Designing a minibinder against an Arabidopsis S-protein homolog

Target, an S-protein homolog from Arabidopsis: MIEKFIIYFALFAFLIQRTDSILTFRRFNIEISNQLGGNNKLMVQCRSGQESTRVVFLAFSDVFKAPLRIGFKTLIWCTLWKGPDFKHHVSFDAFVGKESFIHDVCGSMKPNICFWQVQDDGVWARNNPTGALKLMYKWNK

Starting binder: NDEPISPKRLIRFAAGYGEDNELAEEVNRRYEELIAENDPARLFPTRSAYERFMDELVARVAAEQAQ

This is the structural model for those sequences.
């Protein structure tokens, strides 16, 4: 009797743990597309924890691409500077390894892309299923 | 590919995208020198501290190169 309860409890706990880690080790991609007007250039730098990329310089229509594997507490945040004078900037969470972020921001897990389009008025997120863009962040004033 | 994204992986991938630029290269050089000698966690205890530093660095290099 007691052994059956222990087995059922272990199976239940295992299922709960499996749900909590369903995203772990899945591959995902961050994409940041420069669609600024006037052929203006974009600079991009992304961070995870205390580690950062180099600042990358993007011409009009270039796409910064960062493949990743989702891990425990994955958070990638990025800073953008827009040309021509690079005085305006914005920092934002480009990817969070949670189902809520993926569904609310990227739109879906398939395709496994969080796509951001950078425009004159700010940073837009693409909803994967519909292709619709939503303004998420405005440049600093 | 069992680990969270790392700077080395991002740096290698980003080098295949984007173009050469004097502003970005000088900003990178100064930043890399700074973090070679100092712990980023001590330098930048908050996101706001990092953002402010990087914005000031970009603005300073841009102004120097415009002269």
């Amino acid at each position: 009797m007691i052994e059956k309860f222990i087995i059922y409890f272990a199976l239940f706990a295992f299922l709960i743990q499996r749900t909590d880690s369903i995203l772990t080790f899945r591959r995902f991609n961050i994409e940041i597309s420069n669609q600024l007007g006037g052929n203006n250039k974009l600079m991009v730098q992304c961070r995870s924890g205390q580690e950062s990329t180099r600042v990358v310089f993007l011409a009009f229509s270039d796409v910064f691409k960062a493949p990743l594997r989702i891990g425990f507490k994955t958070l990638i945040w990025c800073t953008l500077w827009k040309g021509p004078d690079f005085k305006h900037h914005v920092s934002f969470d480009a990817f969070v390894g949670k189902e809520s972020f993926i569904h609310d921001v990227c739109g879906s897990m398939k395709p496994n892309i969080c796509f951001w389009q950078v425009q004159d008025d700010g940073v837009w997120a693409r909803n994967n299923p519909t292709g619709a863009l939503k303004l998420m962040y405005k440049w600093n004033k | 590919n069992d680990e969270p994204i790392s700077p080395k992986r991002l740096i290698r991938f980003a080098a295949g995208y984007g173009e050469d630029n004097e502003l970005a290269e000088e900003v990178n050089r100064r930043y890399e020198e700074l973090i070679a000698e100092n712990d980023p966690a001590r330098l930048f205890p908050t996101r706001s501290a990092y953002e402010r530093f990087m914005d000031e660095l970009v603005a300073r290099v841009a102004a120097e190169q415009a002269q």

All structures and binding effects here are computed predictions, not measurements.

Give a verdict on I11V and E32R in the starting binder, the first template: tighter, looser or the same predicted binding?

Prediction: Looser. Binder E32 loses its salt bridge to target R54, which an arginine would be expected to repel. Valine at 11 only grazes target T53, where isoleucine sits snugly. Either loss could matter.

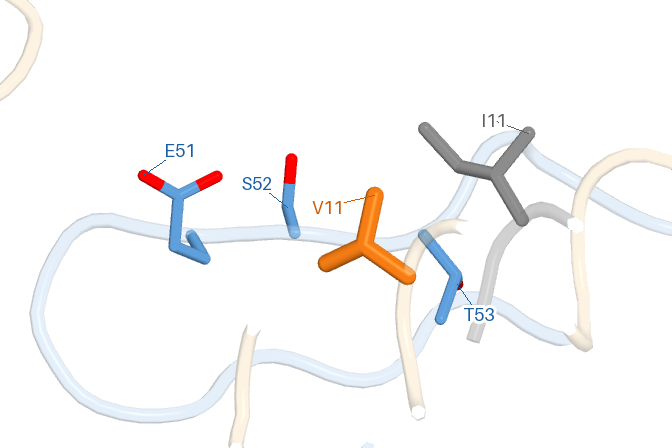
I11V near target S52 and T53, with the old binder overlaid on the new pose, the old side chain gray, the new orange and target residues blue. Dashes in these pictures mark polar contacts in a single prediction; some don't hold up in repeat predictions, and the text doesn't count them.

Do N21Y, E25Y, E51K and M54L make a better or a worse predicted binder?

Prediction: A far worse binder. The candidate cannot be placed reliably. In the template, these positions respectively touch target F57, pair with R54, hydrogen-bond to S91 and rest against W81, so several supports may fail together.

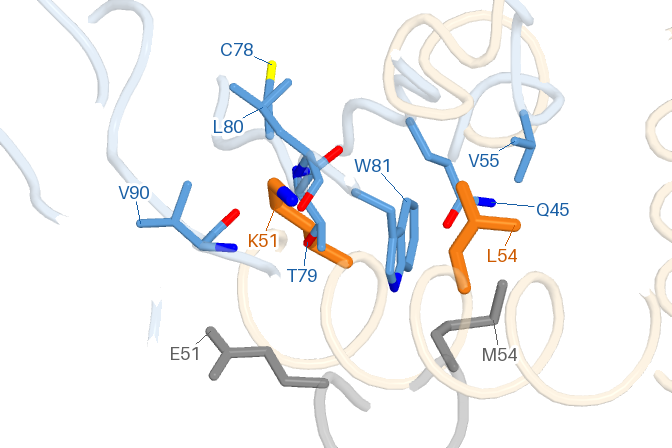
E51K and M54L overlaid on the template's pose, near target Q45, T79 and W81.

Compare the N21S, D55S candidate with the template: which is predicted to bind more tightly?

Prediction: The candidate, which becomes the template. Binder S21 keeps the contact with target F57. On helix 2, S55 retains the hydrogen bond to target H89 and adds one to W81. A small hydroxyl may suit the space between these rings, though neither substitution is tested alone.

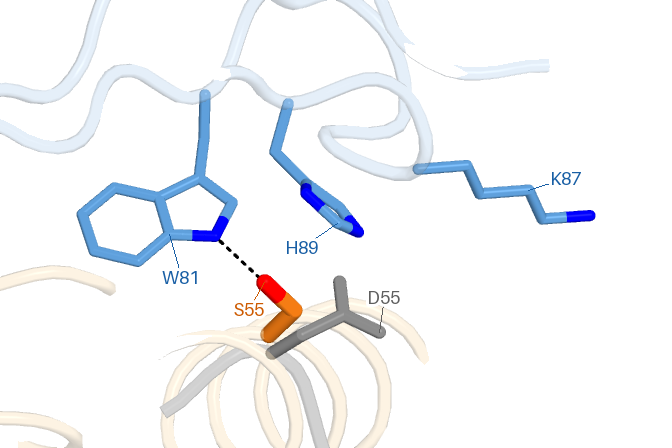
D55S beside target W81 and H89.

How would modelled binding shift with P4M and E19Y?

Prediction: It would probably not shift, and the template stays. In the binder's long opening loop, Y19 still touches target F57 but gives up a backbone hydrogen bond to it and a salt bridge to K41. Binder M4 newly meets target F25 and G71, perhaps compensating.

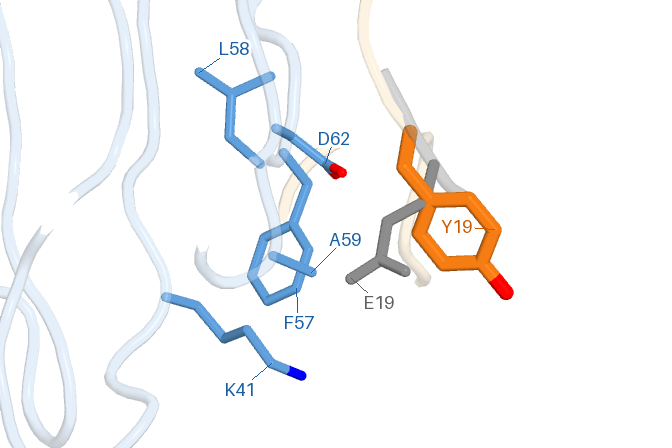
E19Y beside target K41, F57 and D62.

With N1E and A24G, is predicted binding tightened or loosened?

Prediction: Loosened, by the look of it. Binder position 1 has no lasting contact either way. On helix 1, A24 rests against target V55, whereas glycine only brushes M43 and F57 in a shifted pose. Removing the methyl group may cost both packing and helix stability.

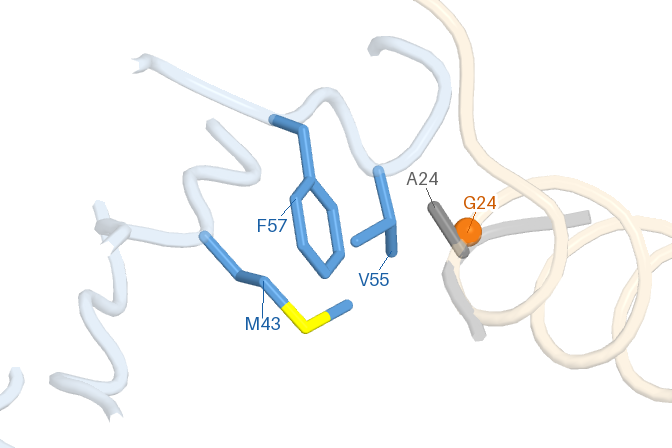
A24G beside target M43, V55 and F57.

What is the computed verdict on G18S, L23R, A24L and E51L: tighter, looser or the same?

Prediction: Much looser, with no dependable pose. L23R puts charge where leucine meets the hydrophobic target residues M43 and F86, and E51L removes a side chain that hydrogen-bonds to target H89 and S91. Both are plausible causes.

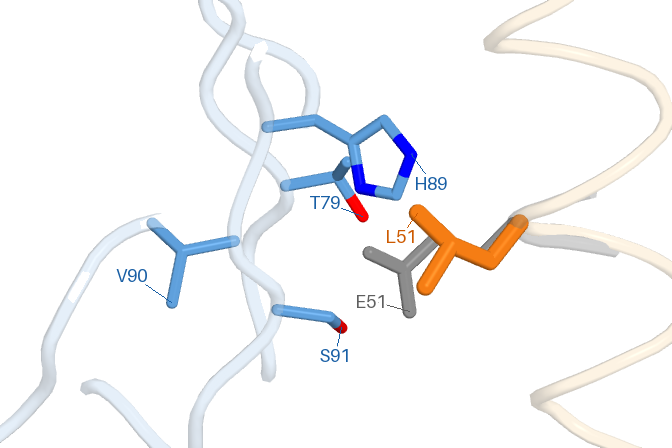
E51L near target H89 and S91.

Does D2G make the predicted binder better or worse?

Prediction: Neither; it stays comparable and is not kept. Neither residue holds a contact with the target from this end of the loop.

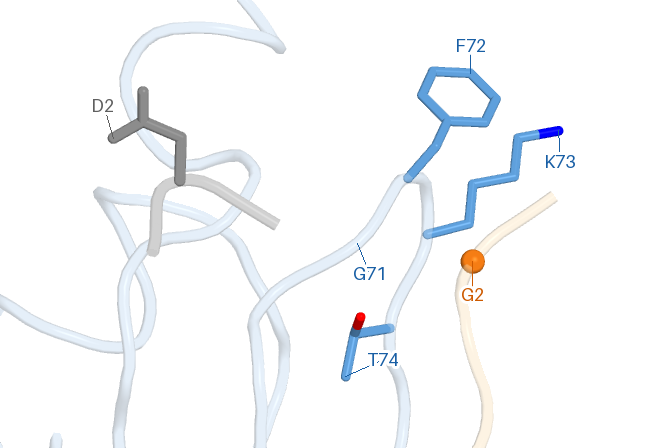
D2G near target F72 and K73, with the old binder overlaid on the new pose.

Which is expected to bind more tightly, the template or a candidate with P4W, I5D, Y50L and V58W?

Prediction: The template, by far; the candidate's placement is uncertain. Leucine cannot reproduce the hydrogen bond from binder Y50 to target Q45, and tryptophan may be too bulky where binder V58 fits against target M43 and W81.

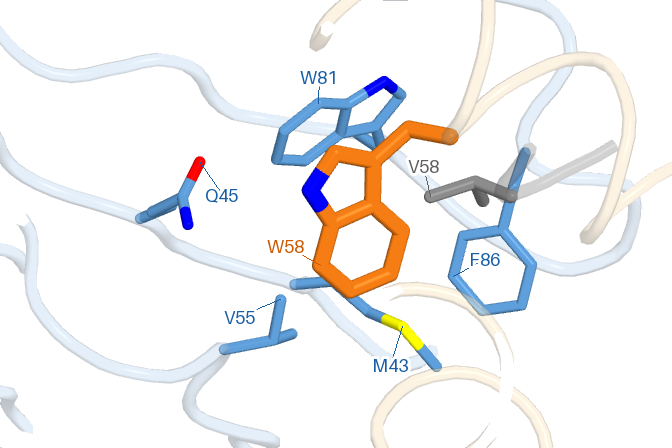
V58W near target M43, W81 and F86.

How would predicted binding change if the binder took on D2W, A14L, A15W and M54V?

Prediction: It would likely weaken greatly, and no trustworthy pose emerges. The two loop alanines skim the target, near F64 and T53 respectively, so larger residues may crowd it. Valine may also fall short of target W81, which binder M54 reaches.

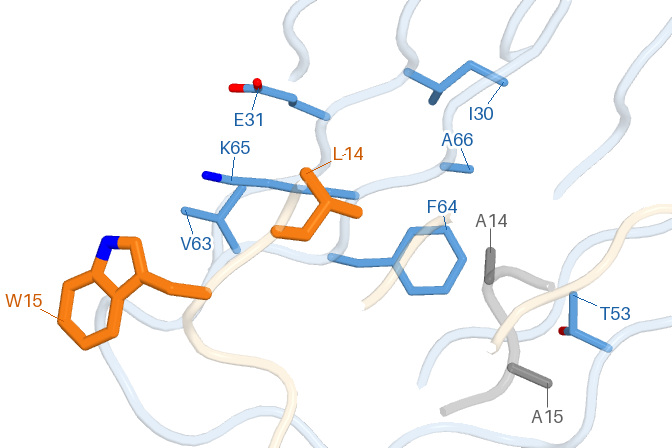
A14L and A15W overlaid on the template's pose, near target T53, F64 and A66.

With G16P, is modelled binding tightened or loosened?

Prediction: Tightened, it seems, and G16P joins the template. The contacts do not explain why: neither residue steadily touches the target, and the pose shifts, parting binder A41 from target Q50. Proline may help by stiffening the loop.

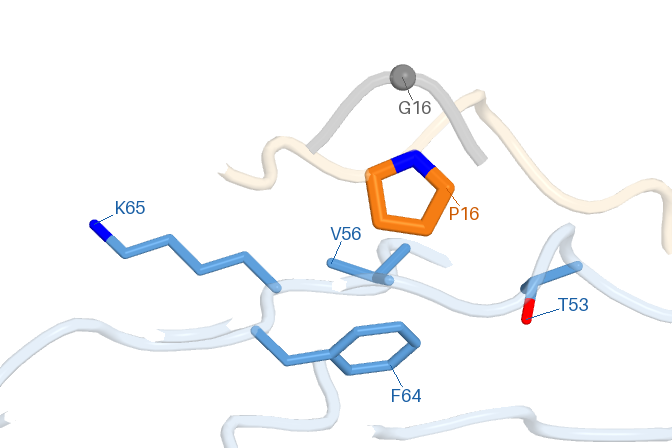
G16P near target T53, V56 and F64.

Give a verdict on P16R and N28S: is predicted binding tighter, looser or the same?

Prediction: Looser. Arginine finds no steady partner and removes the proline that has just helped. On helix 1, S28 keeps the hydrogen bond to the backbone of target V55 but no longer lies against that residue. Both changes may contribute.

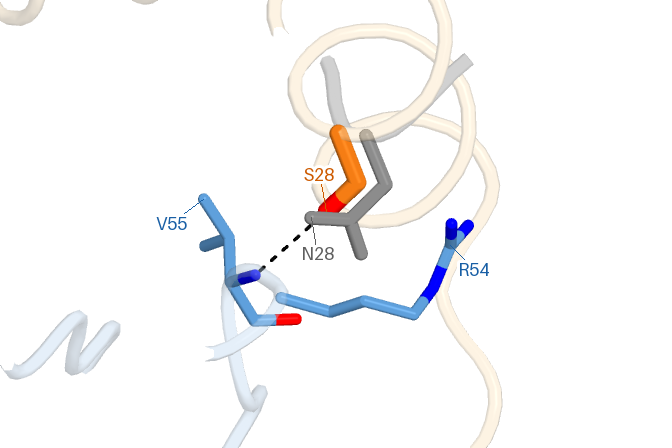
N28S beside target R54 and V55.

Would I5A, E19D, R47V and E51P give a better or a worse modelled binder?

Prediction: A much worse binder. Binder V47 still touches target W77 but loses the salt bridge to D93. Binder P51 loses the hydrogen bonds to target H89 and S91 and may distort helix 2. The pose shifts, and new contacts, including a salt bridge from binder D19 to target K41, apparently cannot compensate.

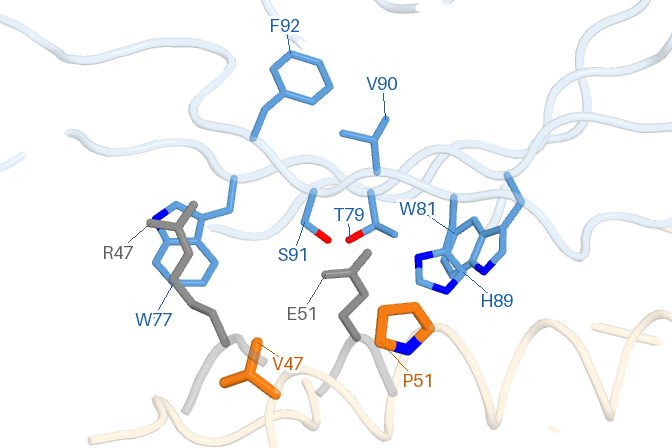
E51P and R47V near target W77, H89 and S91.

Compare the R12K, D20R, R29K, R47H candidate with the template: which has tighter predicted binding?

Prediction: The template does. The first three positions have little or no target contact before or after. Binder H47 stays against target W77 but, like valine, forms no salt bridge with D93, suggesting that arginine's charge and reach matter.

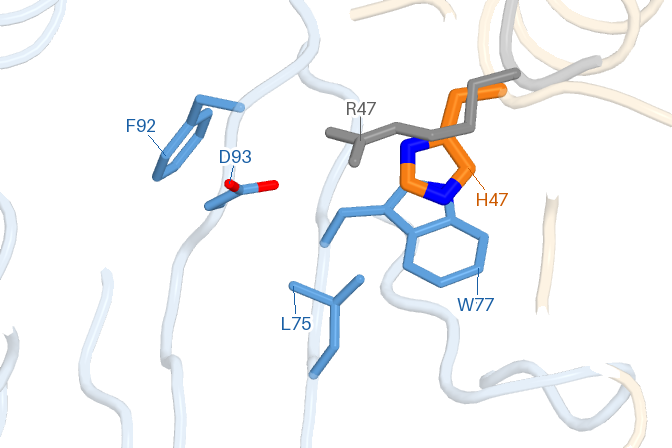
R47H beside target W77 and D93.

How would computed binding shift with I5S, L10V, A24T and E51Q?

Prediction: It would likely weaken sharply, and the contacts offer little explanation. Binder Q51 still hydrogen-bonds to target H89 and S91, losing the bond to the S91 backbone, while binder T24 actually gains contacts. Glutamate's charge may matter, or threonine may suit helix 1 poorly.

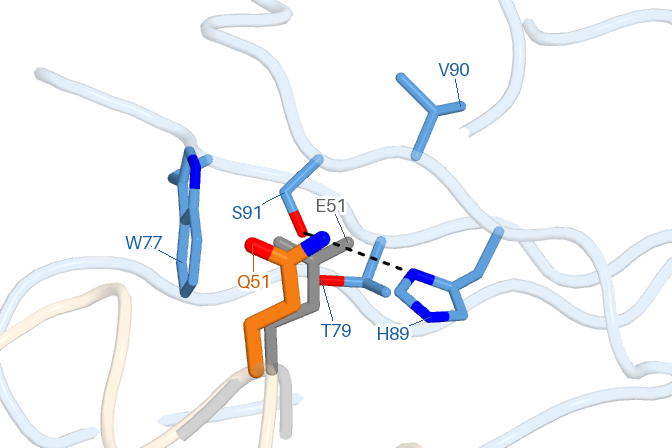
E51Q beside target H89 and S91.

With K8Y, L10P, R12P and A41E, is predicted binding tightened or loosened?

Prediction: Tightened, by the look of it, and all four enter the template. From previously unengaged positions, binder Y8 lies against target K73 and L75, and binder P10 against target E51. Binder E41 hydrogen-bonds to target Q50, which alanine only grazes. Binder P12 has no steady contact, but the unchanged R9 gains hydrogen bonds to target S48, R69 and K73. The prolines may shape the loop to fit, though no substitution can be credited alone.

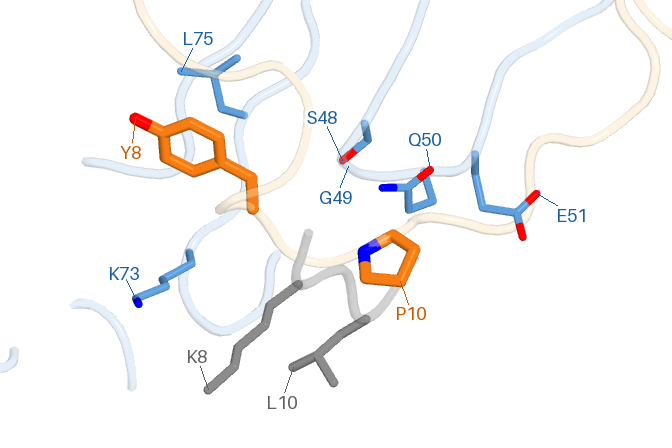
L10P and K8Y near target E51, K73 and L75, with the old binder overlaid on the new pose.

What is the computed verdict on I5Y, R9M, E25D and V58Y: tighter, looser or the same?

Prediction: Much looser. Binder M9 trades arginine's hydrogen bonds for hydrophobic contact with target L68 and I76, and the pose shifts. Binder Y58 reaches target F57 and F86 but leaves W81. Binder D25 keeps the salt bridge to target R54, so it seems a less likely cause.

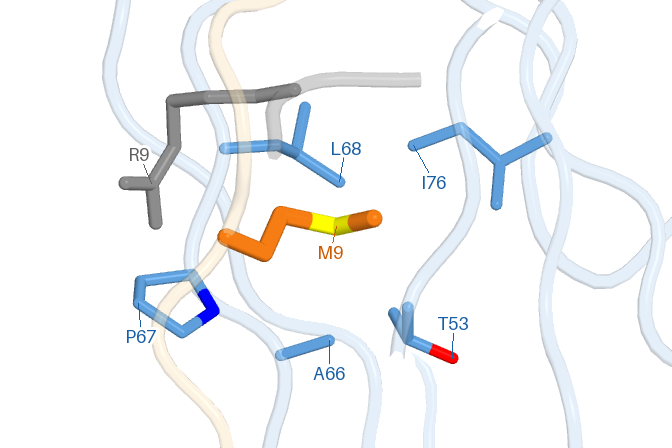
R9M near target L68 and I76, with the old binder overlaid on the new pose.

The best design carries K8Y, L10P, R12P, G16P, N21S, A41E and D55S. It is predicted to bind far better than the start, with a confidently modelled interface.

Its sequence: NDEPISPYRPIPFAAPYGEDSELAEEVNRRYEELIAENDPERLFPTRSAYERFMSELVARVAAEQAQ

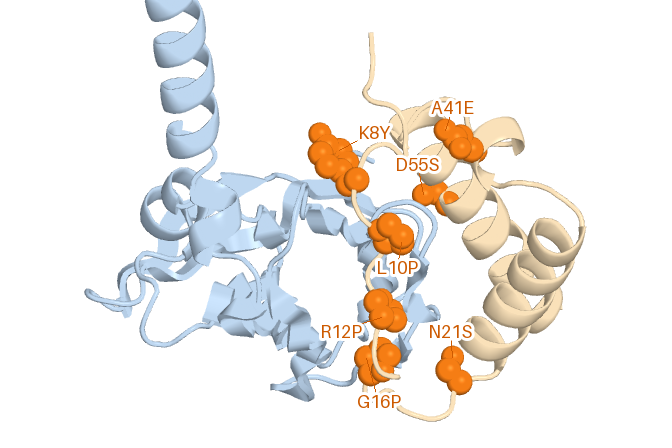
The final complex, with the target pale blue, the binder pale orange and side chains that differ from the start as orange spheres.

The predictions favor a binder that keeps its helical contacts and has a less flexible loop, although most of the evidence comes from grouped substitutions. On helix 2, they favor arginine at 47 for target D93, tyrosine at 50 for target Q45, glutamate at 51 for target H89 and S91, and methionine, serine and valine at 54, 55 and 58 around target W81. On helix 1, they favor leucine at 23 for target M43 and F86, alanine at 24, asparagine at 28 for target V55, and acidic residues at 25 and 32 for target R54.

In the binder's loops, the predictions favor prolines at 10, 12 and 16, an aromatic ring at 8, arginine at 9 and glutamate at 41. They argue against replacing binder R47 or E51, putting positive charge at 23 or 32, and adding bulk at 14, 15, 24 or 58.